The target is a methylated-DNA--protein-cysteine methyltransferase from Gammaproteobacteria, one of a family of proteins that repair alkylated DNA. Its site combines nonpolar and basic side chains on helices with neighbouring loops and the C-terminal tail.

Target sequence: MSNSSQHKEAIYLALMTIPAGKVVTYGELARLAGLPGAARLAGTLMAGLSENTALPWHRVINAQGRISLPENSPARNMQQTRLEAEGVIFERGKINLRIYSYNAEPTRSNTHKK

The binder is an antibody Fv, starting from these chains: VH: QVQLQESGPGLVKPSETLSLTCTVSGFSVNSALWHWVRQAPGKGLEWLGVILGDLVTNYNTPFTSRLTISVDTSKNQFSLKLSSVTAADTAVYYCAREDYSYFDHWGQGTLVTVSS VL: EIVLTQSPDFQSVTPKEKVTITCRASQSVGSNLHWYQQKPDQSPKLLIKHASTLVSGIPSRFSGSGSGTDFTLTINSLEAEDAATYYCQQKYGGLSTFGQGTKLEIK

Co-folded model of the target and the binder:
Amino acid sequence: MSNSSQHKEAIYLALMTIPAGKVVTYGELARLAGLPGAARLAGTLMAGLSENTALPWHRVINAQGRISLPENSPARNMQQTRLEAEGVIFERGKINLRIYSYNAEPTRSNTHKK
Amino acid sequence: QVQLQESGPGLVKPSETLSLTCTVSGFSVNSALWHWVRQAPGKGLEWLGVILGDLVTNYNTPFTSRLTISVDTSKNQFSLKLSSVTAADTAVYYCAREDYSYFDHWGQGTLVTVSS
Amino acid sequence: EIVLTQSPDFQSVTPKEKVTITCRASQSVGSNLHWYQQKPDQSPKLLIKHASTLVSGIPSRFSGSGSGTDFTLTINSLEAEDAATYYCQQKYGGLSTFGQGTKLEIK
Repeated sequence: MSNSSQHKEAIYLALMTIPAGKVVTYGELARLAGLPGAARLAGTLMAGLSENTALPWHRVINAQGRISLPENSPARNMQQTRLEAEGVIFERGKINLRIYSYNAEPTRSNTHKK
Repeated sequence: QVQLQESGPGLVKPSETLSLTCTVSGFSVNSALWHWVRQAPGKGLEWLGVILGDLVTNYNTPFTSRLTISVDTSKNQFSLKLSSVTAADTAVYYCAREDYSYFDHWGQGTLVTVSS
Repeated sequence: EIVLTQSPDFQSVTPKEKVTITCRASQSVGSNLHWYQQKPDQSPKLLIKHASTLVSGIPSRFSGSGSGTDFTLTINSLEAEDAATYYCQQKYGGLSTFGQGTKLEIK
């Protein structure tokens, strides 16, 4: 397995662990994946996901506590709607990271591989 | 209309591998989070693990050494293998689809008995 | 691991009465708590998602409340068909667990 494939899998596993009603920044997602400093890779992988993905990409926001997607885009509206349905409150387009940030230890795979 | 159907042998000998398949219809197996859940006779529900396509798996902690969940895209199926079974692994096994942390579709369940 | 503890384990109830079942999580799960009904020899059926959202097609006599660690499923006028086992479930932090179940019988 290449390092790129291992890094992708780790970021998807970390993404899958973020609970409803919590958010992470792209840098925090990379840290949860055991890849501190890989915020750009996390962003690239989020941008590459299908809109029909089952992964909770909507729980990933920028370091300023804001949605990165263009204003008035369907995807931005969907992300905000999903977060609000999960109880996340936006104040002037910003999420209070002290309240809503998911602060967990880096994720370890529970996958048995031989 | 999404439907899930478990299939596999109903009897497995101790120390062997329990192998089950969930056939998915009405939805792509690569587009959702798919789970295995079991229920021993007279007992509660026990979550086993989850898979999303061939991208990622996660297993309940007691099963990490024995459990493998996999996807066969060509057949639109996902599967469970549980190695080194004992009588404690006798249960009804369910496959299920996740939507935002809850399980919105379930198979009918299949009983697997571990016995000599 | 997040342990979900239901109360009571078993309850015998009279039709038209109000029934309350509780689920306590060993640590906060926010609103990531869901309720299922299981009748004998059947698969579980989702009733309530995200603590309080009634699933389409489920009778309005069912309701859910709570957040964090303490959750309640309420049946506001029990009908005979509601005799079943009820489970709470969470998936917070990538692992899922179920409560041990609450069996309701009709008196």

Numbering runs sequentially along each chain and follows no antibody scheme. All structures and effects described here come from computation, not from experiment.

## Mutant 1: light 95

The first substitution is L to S at light position 95, in CDR-L3, where the leucine only grazes target N110. Predicted binding is reduced, and the starting design is kept. The mutant cannot be placed reliably on the target. So faint a contact hardly explains the loss, though the leucine may support its own loop.

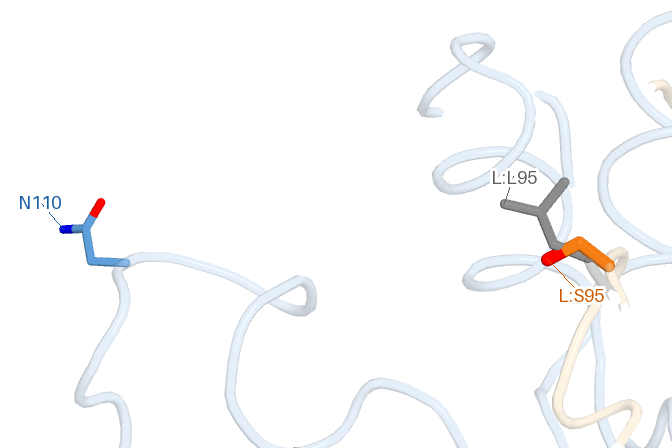
L to S at light position 95 near target N110, with the old side chain gray, the new one orange and the target blue. These views use one predicted model apiece and draw its polar contacts as dashes; a bond that most other predictions lack is treated as absent in the text.

## Mutant 2: light 92

Light Y92, also in CDR-L3, rests against target P19 and Y102. Changing Y to W at position 92 reduces predicted binding. No dependable model of the complex emerges, but the larger indole may fit poorly where the phenol ring sits.

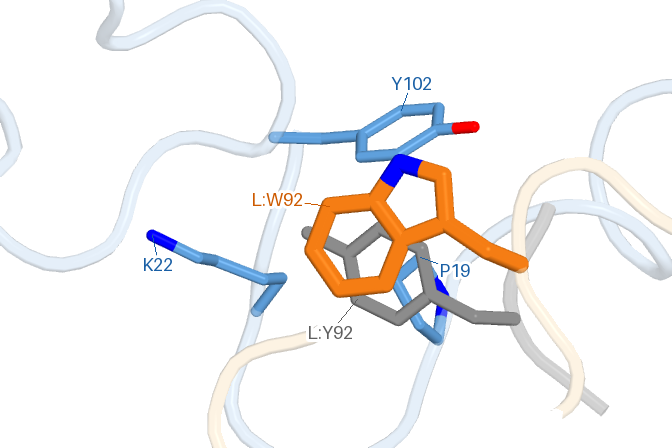
Y to W at light position 92, with target P19, K22 and Y102.

## Mutant 3: light 92

The same contacts with target P19 and Y102 are at stake in Y to S at light position 92. Predicted binding is greatly reduced, so tyrosine stays. The new arrangement is uncertain, although serine is probably too short to cover either target ring.

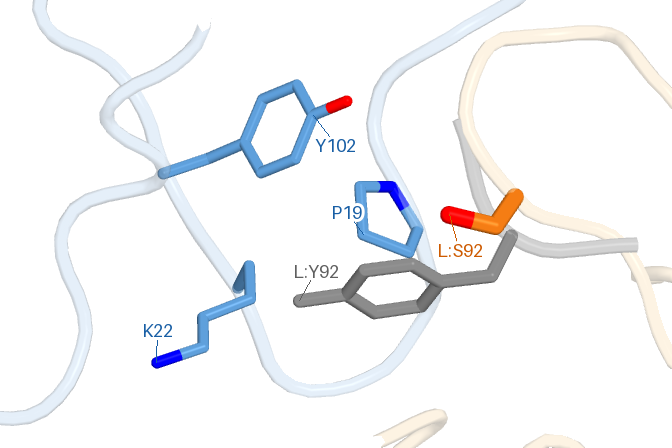
Y to S at light position 92, laid onto the earlier design's pose, with target P19, K22 and Y102.

## Mutant 4: light 30

In CDR-L1, G to D at light position 30 replaces a residue with no lasting target contact. Predicted binding is improved, making this the best design so far. The aspartate forms a salt bridge with target K22, and the gain likely comes from giving that lysine an oppositely charged partner.

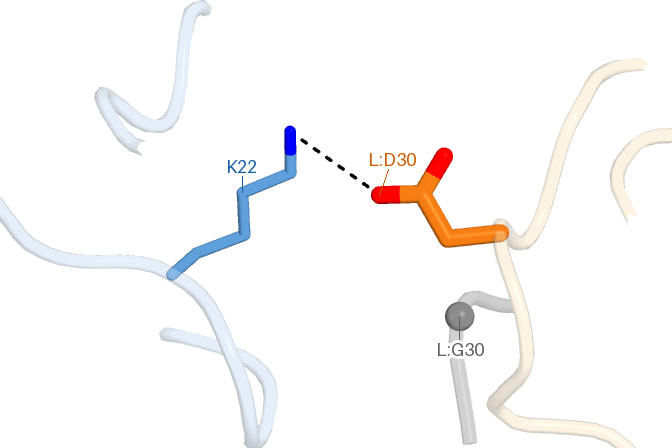
G to D at light position 30, with target K22.

## Mutant 5: heavy 59 and light 30

This mutant pairs Y to T at heavy position 59 with D to N at light position 30. The tyrosine, in CDR-H2, lies against target N110 and T111 and hydrogen-bonds to N110 through its own backbone; the aspartate pairs with target K22. Predicted binding is sharply reduced, and neither substitution is kept. The pose is unresolved. Losing the ring, the charge or both could be responsible.

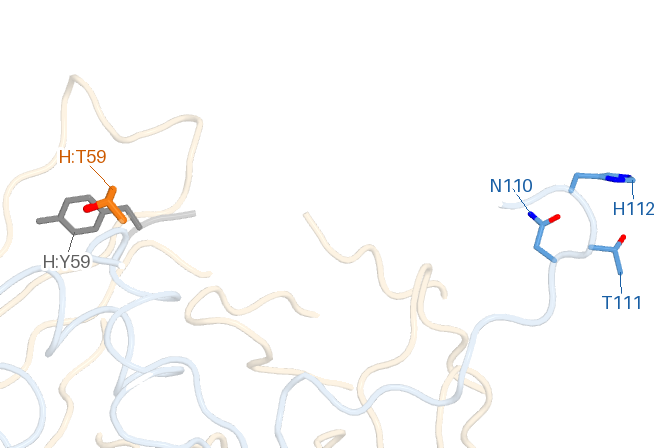
Y to T at heavy position 59, with target N110, T111 and H112.

## Mutant 6: light 93

Light G93 in CDR-L3 lightly brushes target T17 and Y102. With G to Y at position 93, predicted binding is greatly reduced. There is no trustworthy structure to inspect, but a bulky ring may lack room here, or the loop may need backbone angles that glycine adopts most easily.

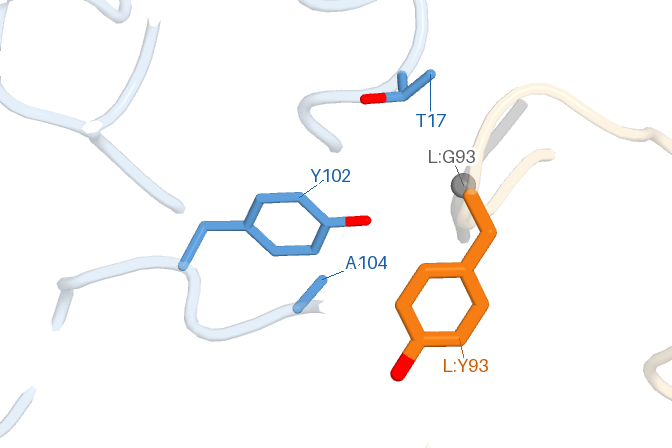
G to Y at light position 93, with target T17, Y102 and A104.

## Mutant 7: heavy 50 and 59

CDR-H2 receives V to I at heavy position 50 and Y to N at heavy position 59. The valine touches target M16, and the tyrosine target N110 and T111. Predicted binding is reduced, and both are set aside. Isoleucine still meets M16, whereas asparagine has no stable hold on the target, and heavy T68 loses a hydrogen bond to target H112. A looser tail is the likelier cause, though the substitutions are not separated.

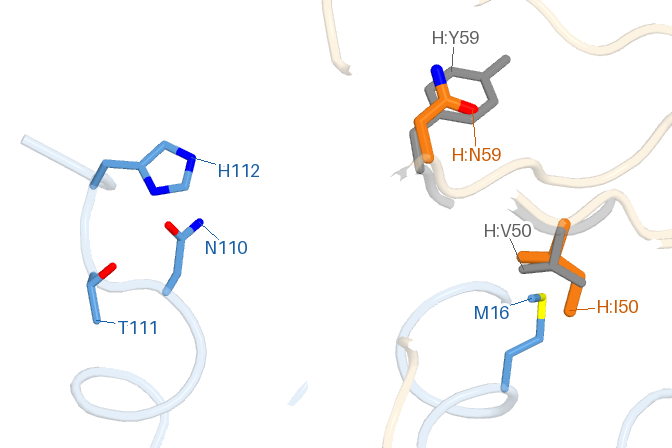
V to I at heavy position 50 and Y to N at heavy position 59, with target M16, N110, T111 and H112.

## Mutant 8: heavy 31 and 101

Here S to N at heavy position 31 accompanies S to D at heavy position 101. The former serine, in CDR-H1, skims target N52 and A54; the latter, in CDR-H3, has no regular partner. Predicted binding is improved, and both substitutions join the best design so far.

Heavy N31 remains marginal, but heavy D101 forms a salt bridge with target R59 and a hydrogen bond to the backbone of target A20. Next door, heavy Y100 settles against target P56 and H58 and hydrogen-bonds to R82, while heavy L52 loses touch with target A54. The contacts point to the aspartate, although this pair alone cannot assign the credit.

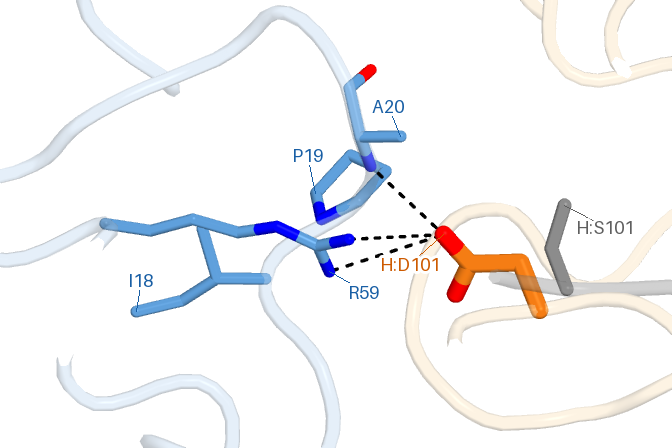
S to D at heavy position 101, with target I18, P19, A20 and R59.

## Mutant 9: light 92

Y to I at light position 92 exchanges the ring lying on target P19 and Y102 for a branched aliphatic group. The result is reduced predicted binding. Isoleucine retains P19 but loses Y102, suggesting that the position needs tyrosine's shape and reach as well as nonpolar surface.

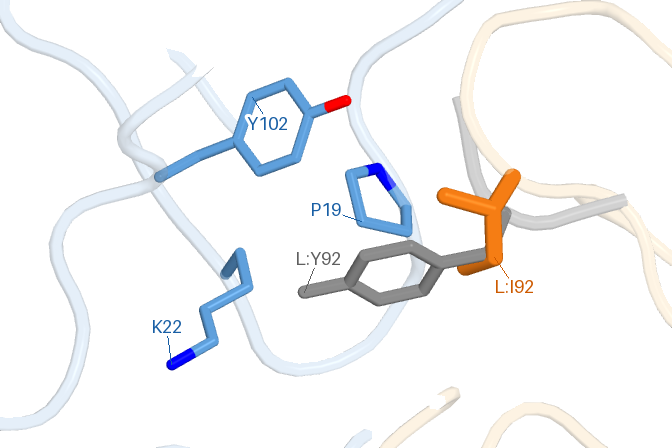
Y to I at light position 92, with target P19, K22 and Y102.

## Mutant 10: light 30 and 92

D to F at light position 30 replaces the partner of target K22, and Y to E at light position 92 replaces the ring on target P19 and Y102. Together they reduce predicted binding.

Phenylalanine lies against target P19, K22 and Y102, and glutamate touches and hydrogen-bonds to Y102. However, the salt bridge is gone, and light N32 loses its packing and hydrogen bond with target A20. The new contacts apparently do not repay those surrendered.

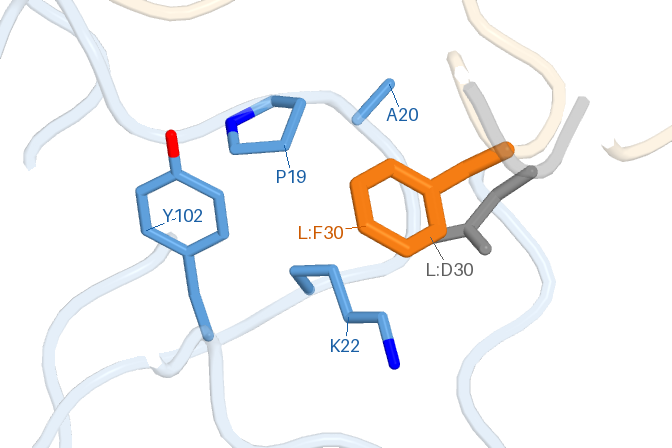
D to F at light position 30, with target P19, A20, K22 and Y102.

## Mutant 11: heavy 59

Y to H at heavy position 59 alters the residue that sits against target N110 and T111 and bonds to N110 through its backbone. Predicted binding is improved, and histidine is carried forward. It preserves those contacts and adds a hydrogen bond to the backbone of N110. Imidazole plausibly suits the tail by combining polar nitrogens with a flat ring, which threonine and asparagine lack.

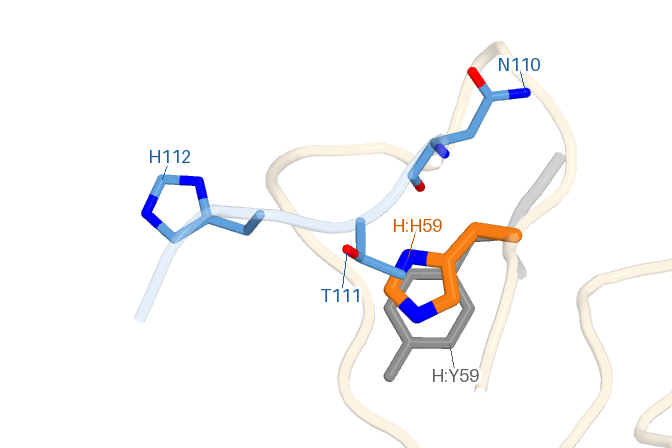
Y to H at heavy position 59, with target N110, T111 and H112.

## Mutant 12: heavy 57 and 101

The substitutions are T to S at heavy position 57, which contacts target T111 from CDR-H2, and D to G at heavy position 101, the partner of target R59. Predicted binding is reduced, leaving the best design so far as it is.

Serine makes only glancing contact with target L13, M16 and T111, and glycine makes none that persists. Heavy Y100 also lets go of target P56, H58 and R82. The missing acid probably matters, but the lost threonine methyl may contribute.

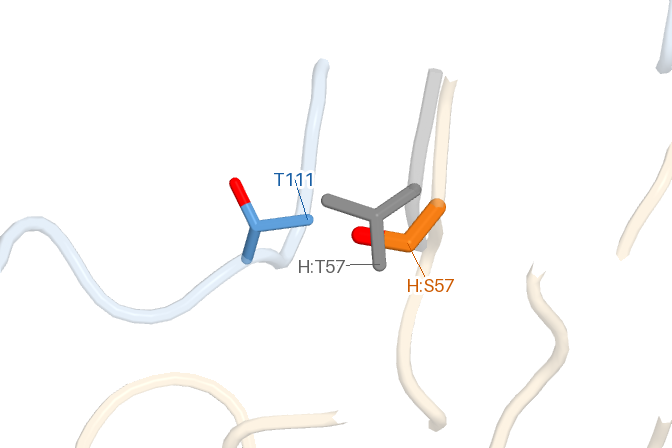
T to S at heavy position 57, with target T111.

## Mutant 13: heavy 59 and light 93

H to Y at heavy position 59 is combined with G to L at light position 93. The histidine engages target N110 and T111, while the glycine just reaches target T17, P19 and Y102. This mutant's predicted binding is greatly reduced.

Tyrosine still bonds to N110 and lies along the tail as far as H112, but heavy T57 parts from T111. Leucine merely grazes T17 and Y102. Reversing the histidine substitution probably explains some of the loss, and bulk at light 93 may add to it.

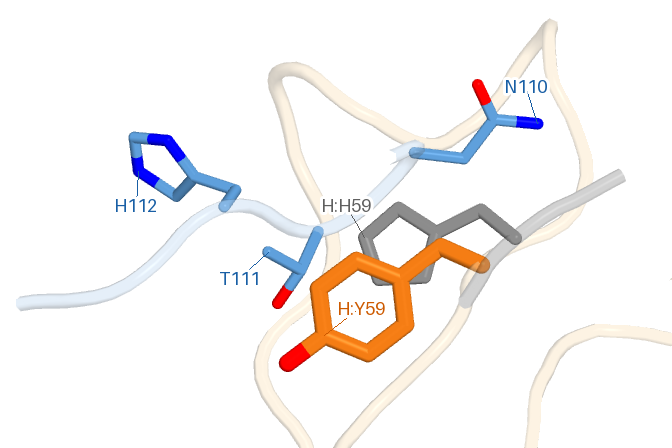
H to Y at heavy position 59, with target N110, T111 and H112.

## Mutant 14: heavy 57 and 101

T to A at heavy position 57 shortens the side chain on target T111, and D to E at heavy position 101 lengthens the one paired with target R59. Predicted binding is essentially unchanged, and neither is adopted.

Glutamate keeps the salt bridge, while alanine brushes target L13, S109 and T111. Heavy N31 gains contact with target N52, but heavy V50 leaves target M16 and heavy Y100 loses its bond to target R82. Charge at position 101 seems to matter more than exact length.

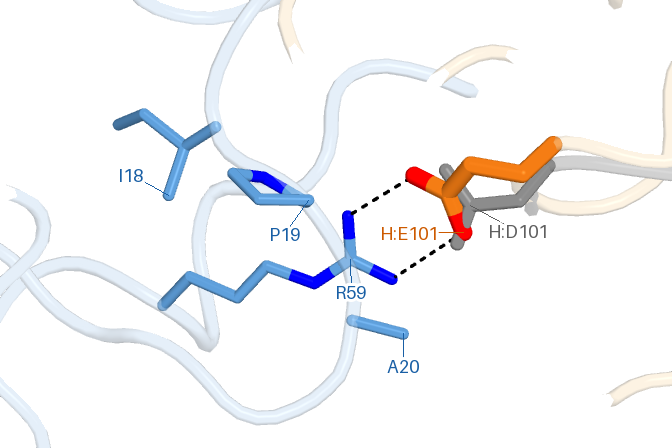
D to E at heavy position 101, with target I18, P19, A20 and R59.

## Mutant 15: light 93

G to P at light position 93 puts a rigid residue where glycine faintly touches target T17, P19 and Y102. Predicted binding is reduced. Proline stays in slight contact with T17 and Y102, and light H50 now meets target A20. These small shifts do not explain the loss, but a need for glycine's compactness or flexibility would fit all the replacements tried here.

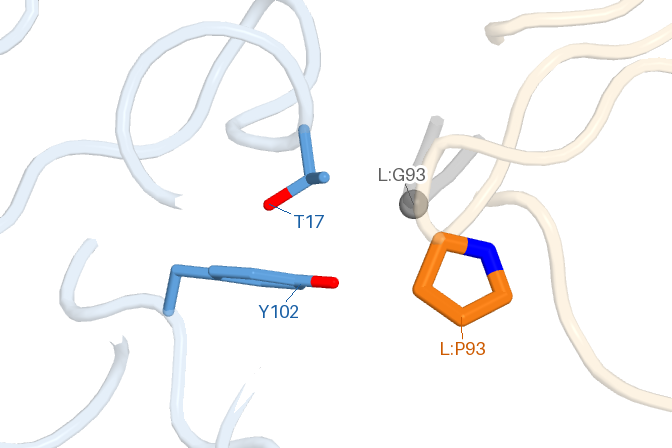
G to P at light position 93, with target T17 and Y102.

## Mutant 16: heavy 101

On its own, D to S at heavy position 101 returns the partner of target R59 to its starting identity. Predicted binding is strongly reduced. Serine finds no steady partner, and other contacts lapse: heavy T57 with target T111, heavy T61 with target N110, and heavy Y100 with target P56. With heavy N31 still present, this isolates the aspartate's value. Its salt bridge may steady the wider interface.

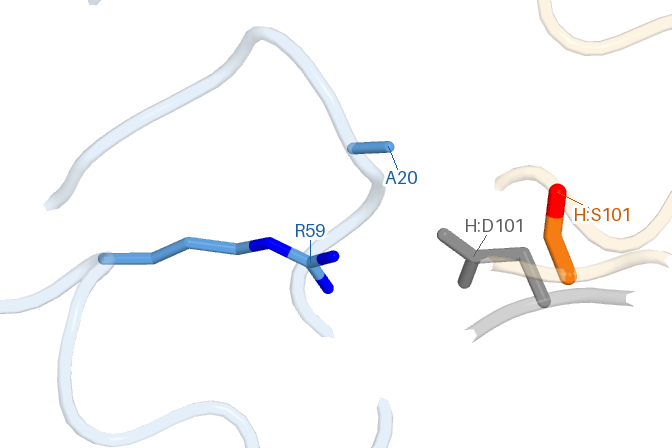
D to S at heavy position 101, with target A20 and R59.

## Mutant 17: heavy 33

Heavy L33 in CDR-H1 leans on target M16. Substituting L to Y at position 33 leaves predicted binding about the same, and leucine is retained.

Tyrosine contacts target M16 and L55 and hydrogen-bonds to the backbone of target Y12. Heavy F27 and N31 gain contacts with target N52, and N31 also with target T53. Meanwhile heavy V56 and N58 lose their packing on target M16 and L13, respectively, and heavy H59 loses its bond to the target N110 backbone. Gains in CDR-H1 appear to be offset in CDR-H2.

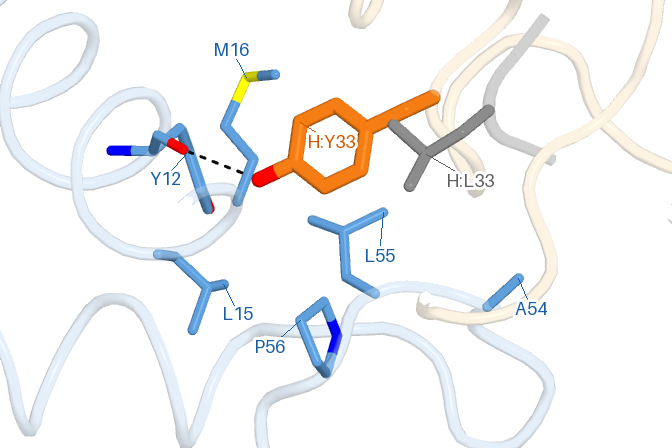
L to Y at heavy position 33, with target Y12, L15, M16, A54, L55 and P56.

## The resulting design

The best design overall is mutant 11: VH: QVQLQESGPGLVKPSETLSLTCTVSGFSVNNALWHWVRQAPGKGLEWLGVILGDLVTNHNTPFTSRLTISVDTSKNQFSLKLSSVTAADTAVYYCAREDYDYFDHWGQGTLVTVSS VL: EIVLTQSPDFQSVTPKEKVTITCRASQSVDSNLHWYQQKPDQSPKLLIKHASTLVSGIPSRFSGSGSGTDFTLTINSLEAEDAATYYCQQKYGGLSTFGQGTKLEIK

It carries G to D at light position 30, together with S to N at position 31, Y to H at position 59 and S to D at position 101 of the heavy chain. Its predicted binding is greatly improved over the start, and its interface is modelled with confidence.

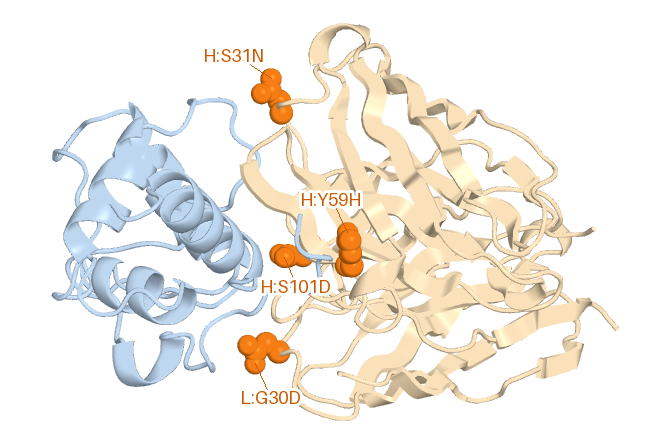
The final complex, with the target pale blue, the binder pale orange and the side chains that differ from the start as orange spheres.

## What the target asks of a binder

The predictions favor acidic partners for the target's basic residues: aspartate at light 30 for target K22, and aspartate or perhaps glutamate at heavy 101 for target R59. They also favor particular rings, namely tyrosine at light 92 across target P19 and Y102, and histidine at heavy 59 against N110 and T111 of the target's tail.

In the modelled complex, nonpolar heavy L33, V50, L52, L55 and V56 cover the patch formed by target Y12, L13, M16 and L55. Heavy Y100 engages target P56, H58 and R82, and light N32 bonds to the backbone of target A20. Most of these binder positions are not varied, so their best residues remain open.

The predictions argue against removing either acid, replacing light Y92 or G93, or shortening light L95 to serine. Small polar residues at heavy 59 also look unfavorable, though they appear only in paired substitutions. Added contacts are most promising when the existing salt bridges and packing survive.